# Substitutions in a minibinder against a Bacillus Gly-Xaa-Xaa repeat protein

The target is a Gly-Xaa-Xaa repeat protein from Bacillus, or possibly one domain of it.

Target sequence: PAGAQGATGAQGPAGATGATGAQGATGATGASGTPVPVTTAVLGNTIAQTVSPGSNVQFNETFELTNISFNGSDTLTVLETGVYDISFSASTTFPGSSPFGFGLSFNGQPPSRNFSTNVIGSAVSFSTIITLQAGTTISVQPTANTISIPNTGETTAILSVFRIY

Starting binder sequence: DIKRLMRIYLNYANSLLESDMGLSPEEVKKAFEKEINEKFKNEGISESLIKLLGSMVAVRYEKTKEYRKELQ

Backbone model:
């Protein structure tokens, strides 16, 4: 367990990342050298689901959850006002037909049509950096048409949220 | 295991906030995938999961460059 957490480089918490001879990882763990309270959620999905507009993508895996609330199924709640980096990627069974895509639903509102979703290989992905107020909820919804996320026996969707400031 | 993978992903994402690698998004994606393949060589992490994370890294790298430019 390399150390790349509160301790930088190759010690303790960085131990989960410290096998890195991870000196370049000192740069990767440099976040600890510019201290921002750890505020992170990483959710995943391993089950098949068909998601209609107005409905939330479901997540059955929680890989990280610190200082962000999660309702156990589909919705994160930001606990502190700040600037957040939000990224999503999913394998879908409906690539290449338009219009399609995923976007962020804040406070239960449908995502805007301007949420771009990039198709990269078999993945439909987006990322954004945005200021959110404490109490804002975050969910992922289709931007246009119903989309299916498959069960492949592996993680087929990931939502990552972390606070920058 | 998966938790270790996600921590490496988060460290990579944080490093992109602090510096431009001077690479294209596709090159950054490939560098990330190479690191994961090397570090998890004998642990059975699926190629499709690595590709999902790599795609996220590529999109994030482009967005982070734009954000850093605005801070200057």
């Amino acid at each position: 367990p390399a150390g790349a957490q509160g301790a930088t480089g190759a010690q303790g918490p960085a131990g989960a990342t410290g096998a890195t001879g991870a000196q370049g990882a000192t740069g990767a763990t440099g976040a600890s050298g510019t201290p921002v309270p750890v505020t992170t959620a990483v959710l995943g999905n391993t089950i098949a689901q068909t998601v209609s507009p107005g409905s939330n993508v479901q997540f059955n895996e929680t890989f990280e959850l610190t200082n962000i609330s999660f309702n156990g199924s589909d919705t994160l709640t930001v606990l502190e006002t700040g600037v957040y980096d939000i990224s999503f990627s999913a394998s879908t069974t409906f690539p290449g037909s338009s219009p399609f895509g995923f976007g962020l639903s804040f406070n239960g509102q449908p995502p805007s049509r301007n949420f771009s979703t990039n198709v990269i290989g078999s993945a439909v992905s987006f990322s954004t950096i945005i200021t959110l107020q404490a109490g804002t909820t975050i969910s992922v919804q289709p931007t246009a048409n119903t989309i299916s996320i498959p069960n492949t026996g592996e993680t087929t969707a990931i939502l990552s949220v972390f606070r920058i400031y | 295991d998966i938790k270790r993978l996600m921590r490496i992903y988060l460290n990579y994402a944080n490093s992109l906030l602090e510096s431009d690698m001077g690479l294209s998004p596709e090159e950054v994606k490939k560098a990330f995938e190479k690191e994961i393949n090397e570090k998890f060589k004998n642990e059975g992490i699926s190629e499709s999961l690595i590709k999902l994370l790599g795609s996220m890294v590529a999109v994030r790298y482009e967005k982070t460059k734009e954000y850093r430019k605005e801070l200057q």

All structures and outcomes described here are computed predictions, untested by experiment.

## Methionine 56 to phenylalanine

Changing methionine 56 to phenylalanine, in the binder's third helix, is expected to reduce affinity sharply. The methionine lies against the target's strand residues Ser87, Phe88, Ser89 and Ile158, whereas the mutant has no reliably predicted placement. A rigid ring probably cannot fit where a flexible chain does.

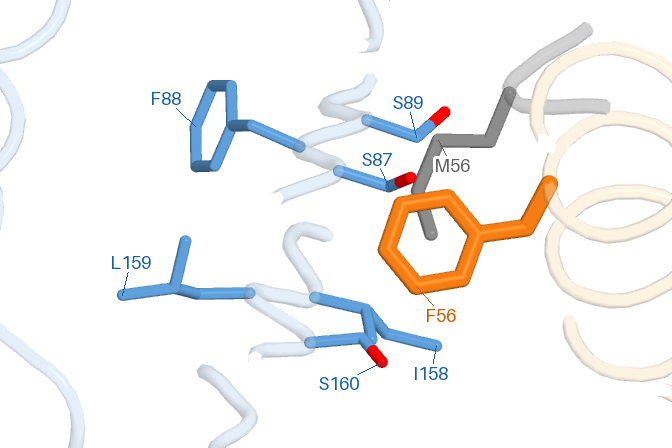
Methionine 56 to phenylalanine near Ser87, Phe88, Ser89 and Ile158, with the old side chain in gray, the new one in orange and target residues in blue. These views use one predicted model apiece and draw its polar contacts as dashes; the description keeps to bonds found in a majority of the models.

## Leucine 52 to threonine

Substituting threonine for leucine 52, a turn earlier in that helix, is expected to reduce affinity. Leucine touches the target's Ser89, Ala90 and Thr156 and makes a backbone hydrogen bond with Ser89. The mutant's binding mode is uncertain, perhaps because a shorter, more polar side chain covers this patch poorly.

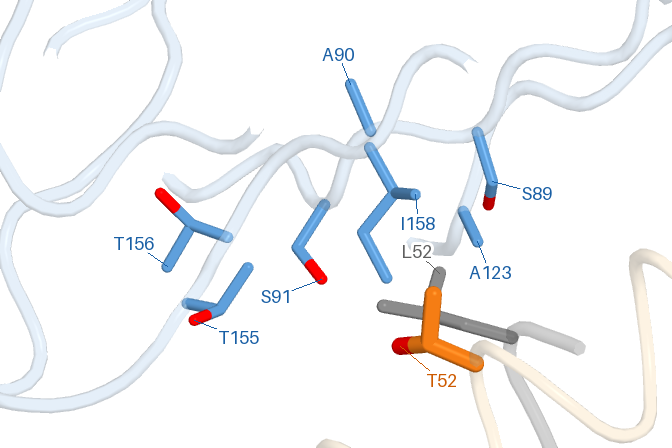
Leucine 52 to threonine beside target Ser89, Ala90 and Thr156.

## Tyrosine 67 to phenylalanine

The substitution of tyrosine 67 to phenylalanine, late in the third helix, is expected to leave affinity about the same. The ring keeps the target's Ile129 and Tyr165 as neighbors but loses Val83, suggesting that the hydroxyl adds little. The starting sequence remains the best design so far.

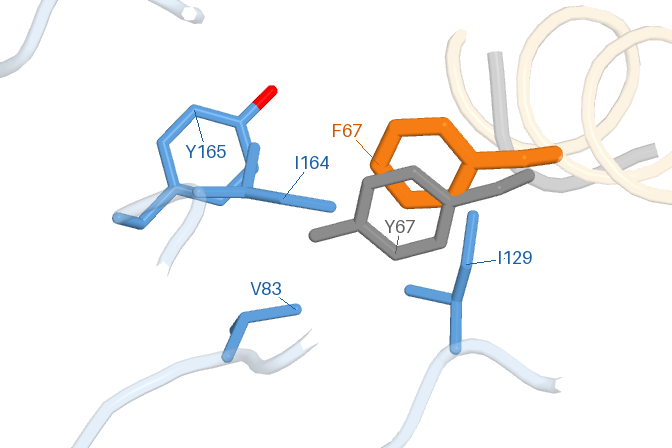
Tyrosine 67 to phenylalanine with target Val83, Ile129 and Tyr165.

## Arginine 60 to serine

Changing arginine 60 to serine, also in the third helix, is expected to enhance affinity greatly, and this mutant becomes the best design so far. Arginine forms a salt bridge with the target's Asp85, hydrogen bonds to Ser87 and Ser160, and rests on Phe162. Serine only grazes Asp85, Ser87 and Ser127, so the local contacts do not explain the gain. The binder does shift, bringing its Leu52 onto the target's Ile158, and removing a bulky residue may let the helix seat better.

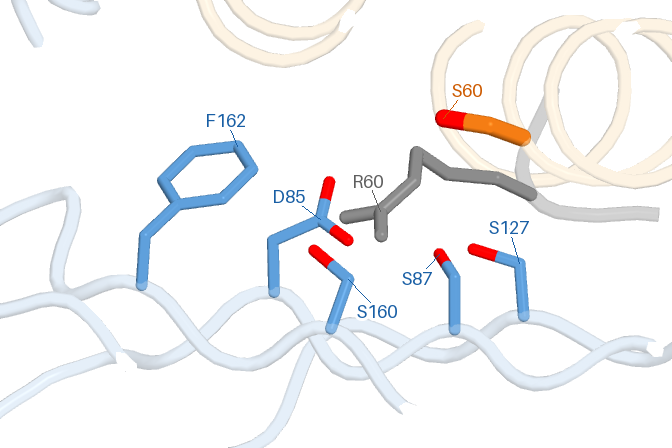
Arginine 60 to serine facing target Asp85, Ser87, Ser127, Ser160 and Phe162.

## Isoleucine 2 to tryptophan

In the first helix, a large reduction in affinity is expected from isoleucine 2 to tryptophan. Both residues touch the target's Phe63, but in the mutant the binder moves, its Arg7 loses a salt bridge to target Glu64, and its Leu10 leaves target Val42. The broad indole appears to displace the helix.

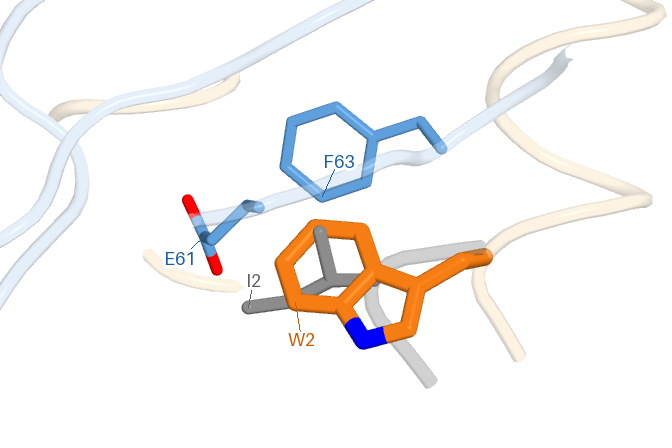
Isoleucine 2 to tryptophan next to target Glu61 and Phe63.

## Leucine 10 to alanine

Shortening leucine 10 to alanine, further along the first helix, is also expected to reduce affinity greatly. Leucine covers the target's Thr40, Val42 and Phe162, which alanine scarcely reaches. The binder shifts, and its Leu52 loses the hydrogen bond with Ser89 and contact with Ala90 and Thr156. New hydrogen bonds from binder Tyr9 and Ser60 seem unable to make up for the lost nonpolar packing.

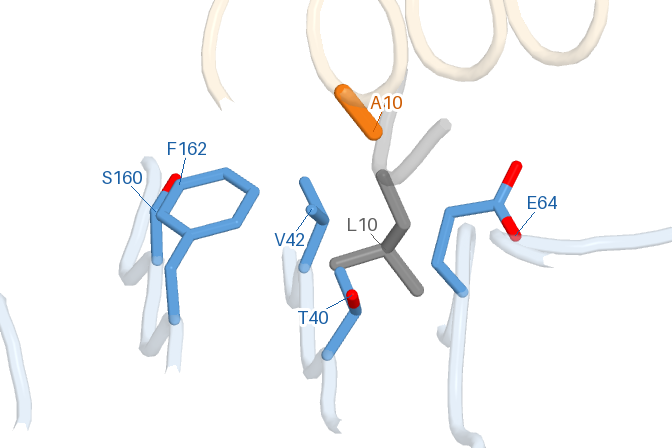
Leucine 10 to alanine over target Thr40, Val42 and Phe162.

## Methionine 6 to lysine

Replacing methionine 6 with lysine in the first helix is expected to reduce affinity severely. Methionine sits among the target's Val42, Phe63 and Ile158, and no dependable complex emerges for the mutant. Lysine is similarly long and flexible, so the likely cost is burying its charge in a hydrophobic patch.

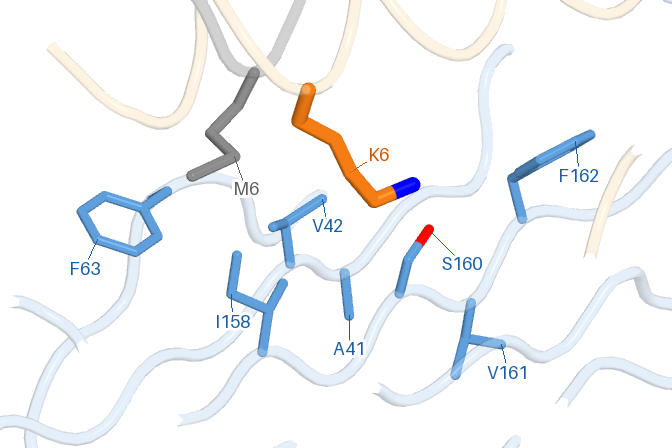
Methionine 6 to lysine, overlaid on the earlier design's pose, near target Val42, Phe63 and Ile158.

## Serine 60 to threonine, threonine 64 to valine and tyrosine 67 to phenylalanine

This mutant combines serine 60 to threonine, threonine 64 to valine and tyrosine 67 to phenylalanine in the third helix, and is expected to reduce affinity. As the binder shifts, Thr60 gains a hydrogen bond to the target's Ser87, while Val64, like the threonine before it, only brushes Ile129. Phe67 exchanges target Ile164 for Val83. These contacts offer no clear cause, and although Phe67 is neutral in the starting design, the loss cannot be assigned to any one substitution.

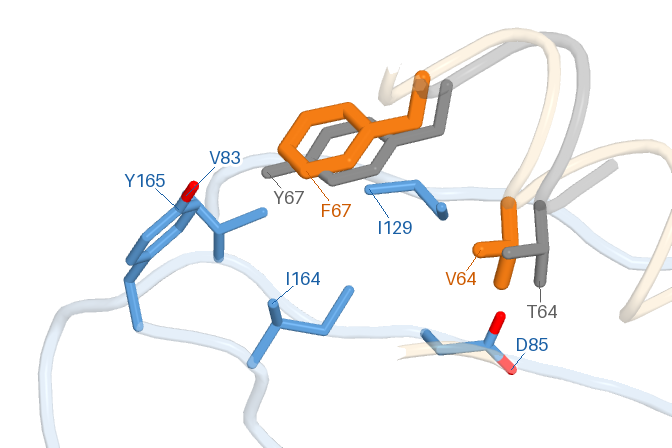
Tyrosine 67 to phenylalanine and threonine 64 to valine near target Val83, Ile129, Ile164 and Tyr165.

## Methionine 56 to asparagine

Little change in affinity is expected from methionine 56 to asparagine. Asparagine gives up the target's Ile158 but stays against Ser87 and Phe88 and hydrogen bonds to Ser89, including its backbone. The binder shifts, losing the bond between its Leu52 and Ser89 while gaining others. Polar contacts apparently can replace some packing on this serine-rich surface, but Met56 is retained.

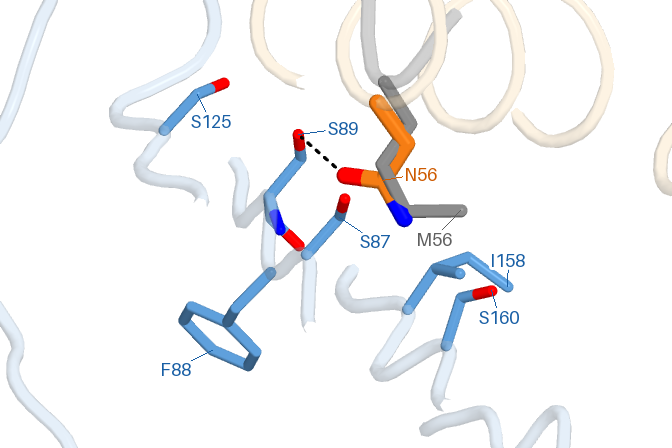
Methionine 56 to asparagine against target Ser87, Phe88, Ser89 and Ile158.

## Serine 46 to arginine

Changing serine 46 to arginine, in the loop before the third helix, is expected to reduce affinity greatly. Serine hydrogen bonds to the target's Glu154. Although arginine could in principle pair with that acid, the mutant cannot be placed with confidence. The loop may need a short side chain for this close approach.

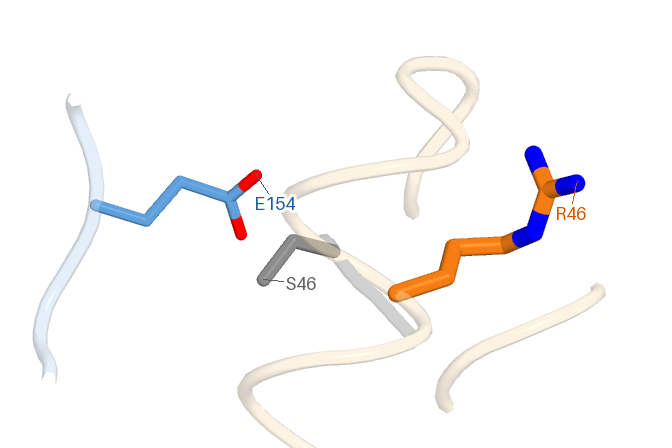
Serine 46 to arginine, overlaid on the earlier design's pose, beside target Glu154.

## Isoleucine 2 to lysine

The substitution of isoleucine 2 to lysine is expected to enhance affinity, giving a new best design so far. Lysine preserves the contact with the target's Phe63 and adds salt bridges to Glu61 and Glu154 and a hydrogen bond to Thr155. Binder Leu49 now touches Glu154, while binder Ser48 loses its hydrogen bond there. Unlike tryptophan, lysine is slender, and it plausibly succeeds by laying its carbon chain on the ring while its charge reaches the acids.

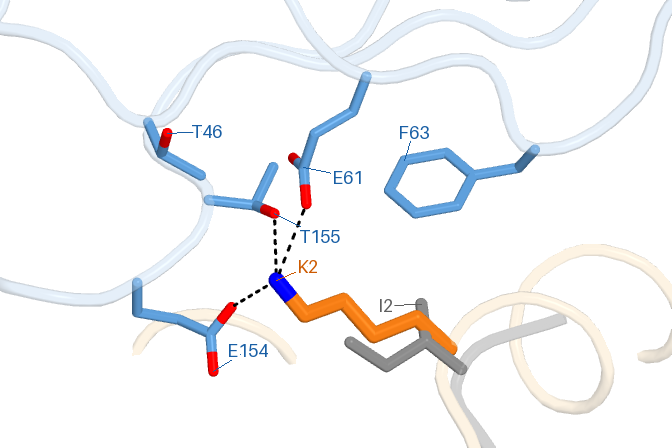
Isoleucine 2 to lysine among target Glu61, Phe63, Glu154 and Thr155.

## Methionine 21 to leucine

Affinity is expected to stay essentially unchanged with methionine 21 to leucine, in the loop after the first helix. The binder moves, but neither residue makes a lasting contact with the target, which fits the neutral result. The substitution is not kept at this step.

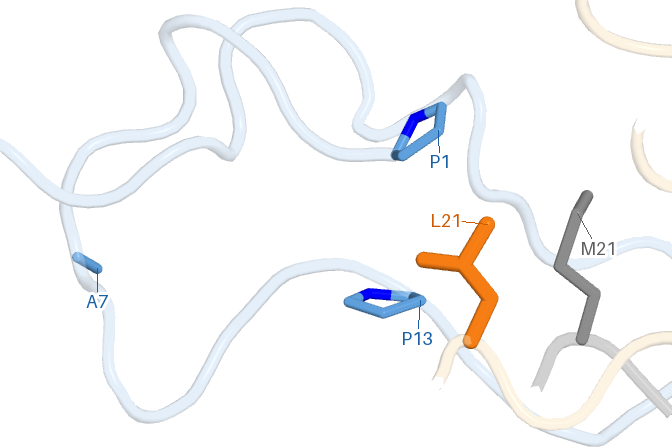
Methionine 21 to leucine, shown with target Pro1, Ala7 and Pro13.

## Methionine 6 to glutamate

Changing methionine 6 to glutamate is expected to reduce affinity sharply. The packing against the target's Val42, Phe63 and Ile158 gives way to an uncertain binding mode. As lysine fares similarly, this patch seems to reject charge of either sign.

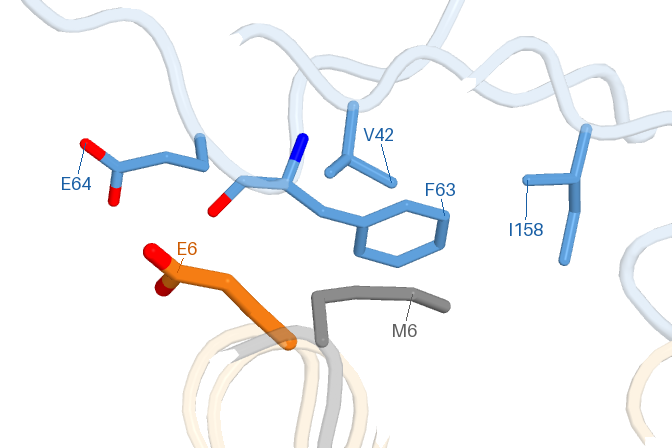
Methionine 6 to glutamate near target Val42, Phe63, Glu64 and Ile158.

## Glutamate 35 to glutamine, leucine 52 to isoleucine and tyrosine 67 to glutamate

Together, glutamate 35 to glutamine, leucine 52 to isoleucine and tyrosine 67 to glutamate are expected to reduce affinity greatly. Position 35, in the second helix, has no persistent target contact in either form. In the shifted complex, Ile52 keeps the backbone hydrogen bond with Ser89 and still touches Thr156 and Ile158, but no longer packs against Ser89, Ala90 or Ala157. Glu67 puts a charge beside the target's nonpolar Ile129. Either change could contribute, and this mutant does not separate them.

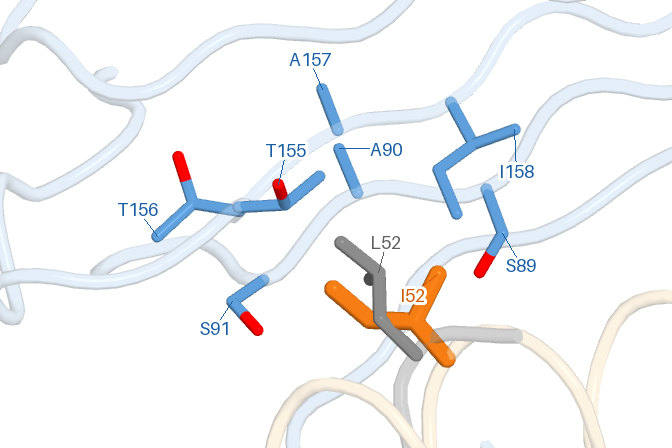
Leucine 52 to isoleucine with target Ser89, Ala90, Thr156, Ala157 and Ile158.

## Methionine 21 to leucine, glycine 22 to lysine and leucine 53 to methionine

Combining methionine 21 to leucine, glycine 22 to lysine and leucine 53 to methionine is expected to enhance affinity, and this becomes the best design so far. Loop positions 21 and 22 have no stable target contact before or after, and Met53 in the third helix meets the target's Ile158 as leucine does. The binder shifts: its Tyr9 leaves Ser160 and hydrogen bonds to Ser87, and its Asn14 touches Phe162. This reseating may underlie the gain. Leu21 alone is neutral, but the effects of Lys22 and Met53 are not isolated.

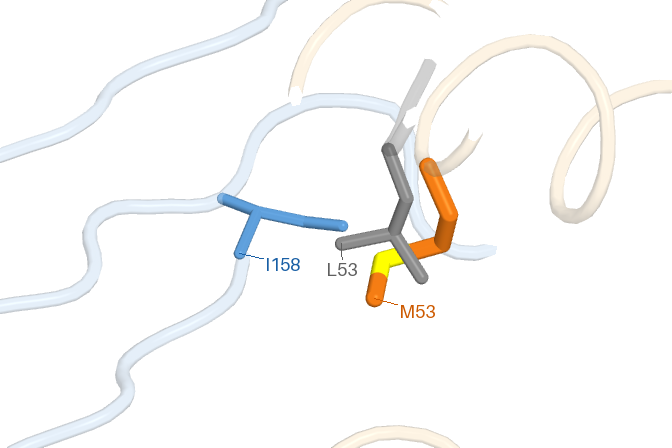
Leucine 53 to methionine beside target Ile158.

## Leucine 23 to tyrosine, serine 55 to aspartate and methionine 56 to threonine

A mutant with leucine 23 to tyrosine, serine 55 to aspartate and methionine 56 to threonine is expected to reduce affinity greatly. Tyr23, in a loop, gains contact with the target's Gln11. Ser55 touches target Ile120 and hydrogen bonds to its backbone, whereas Asp55 only skims Ala123 and Ser125. Thr56 hydrogen bonds to Ser89 but loses all of methionine's packing, part of which asparagine preserves. The binder also shifts, breaking the bond between its Leu52 and Ser89. Weaker contact along the third helix is a plausible cause, though no single substitution can be blamed.

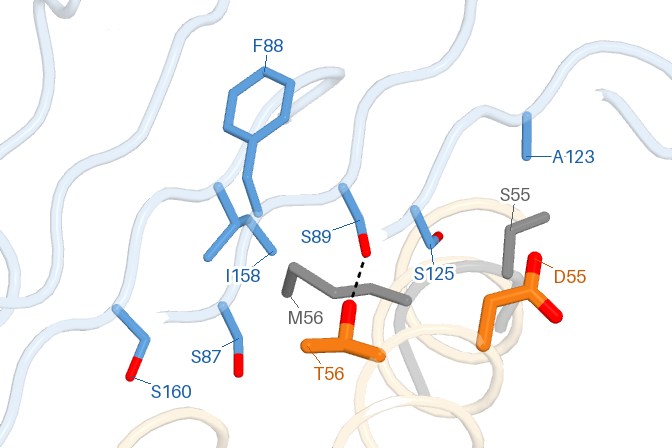
Methionine 56 to threonine and serine 55 to aspartate near target Ser87, Phe88, Ser89, Ala123, Ser125 and Ile158.

## What the target asks of a binder

The best design overall carries Lys2, Leu21, Lys22, Met53 and Ser60. Its interface is predicted with confidence, and its affinity is expected to be greatly enhanced over the starting design.

Final binder sequence: DKKRLMRIYLNYANSLLESDLKLSPEEVKKAFEKEINEKFKNEGISESLIKLMGSMVAVSYEKTKEYRKELQ

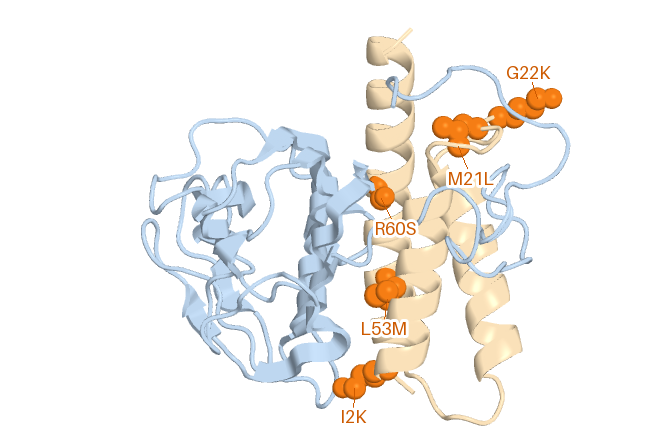
The final complex, with the target in pale blue, the binder in pale orange and side chains that differ from the start as orange spheres.

The predictions favor a binder whose first and third helices lie across the target's strands. In the first helix, they favor nonpolar Met6 and Leu10 over the target's Val42, Phe63, Ile158 and Phe162, with Lys2 reaching Glu61 and Glu154 and Arg7 paired with Glu64. In the third helix, they favor leucine at 52 against Ser89 and Ala90, methionine or asparagine at 56, and a small serine at 60. Serine 46 suits the approach to target Glu154, and either tyrosine or phenylalanine at 67 can cover Ile129.

The predictions disfavor charge at binder position 6, large aromatic rings at 2 and 56, shorter side chains at 10 and 52, and arginine at 46 or 60. Added hydrogen bonds and salt bridges appear to help only when the helices stay well seated.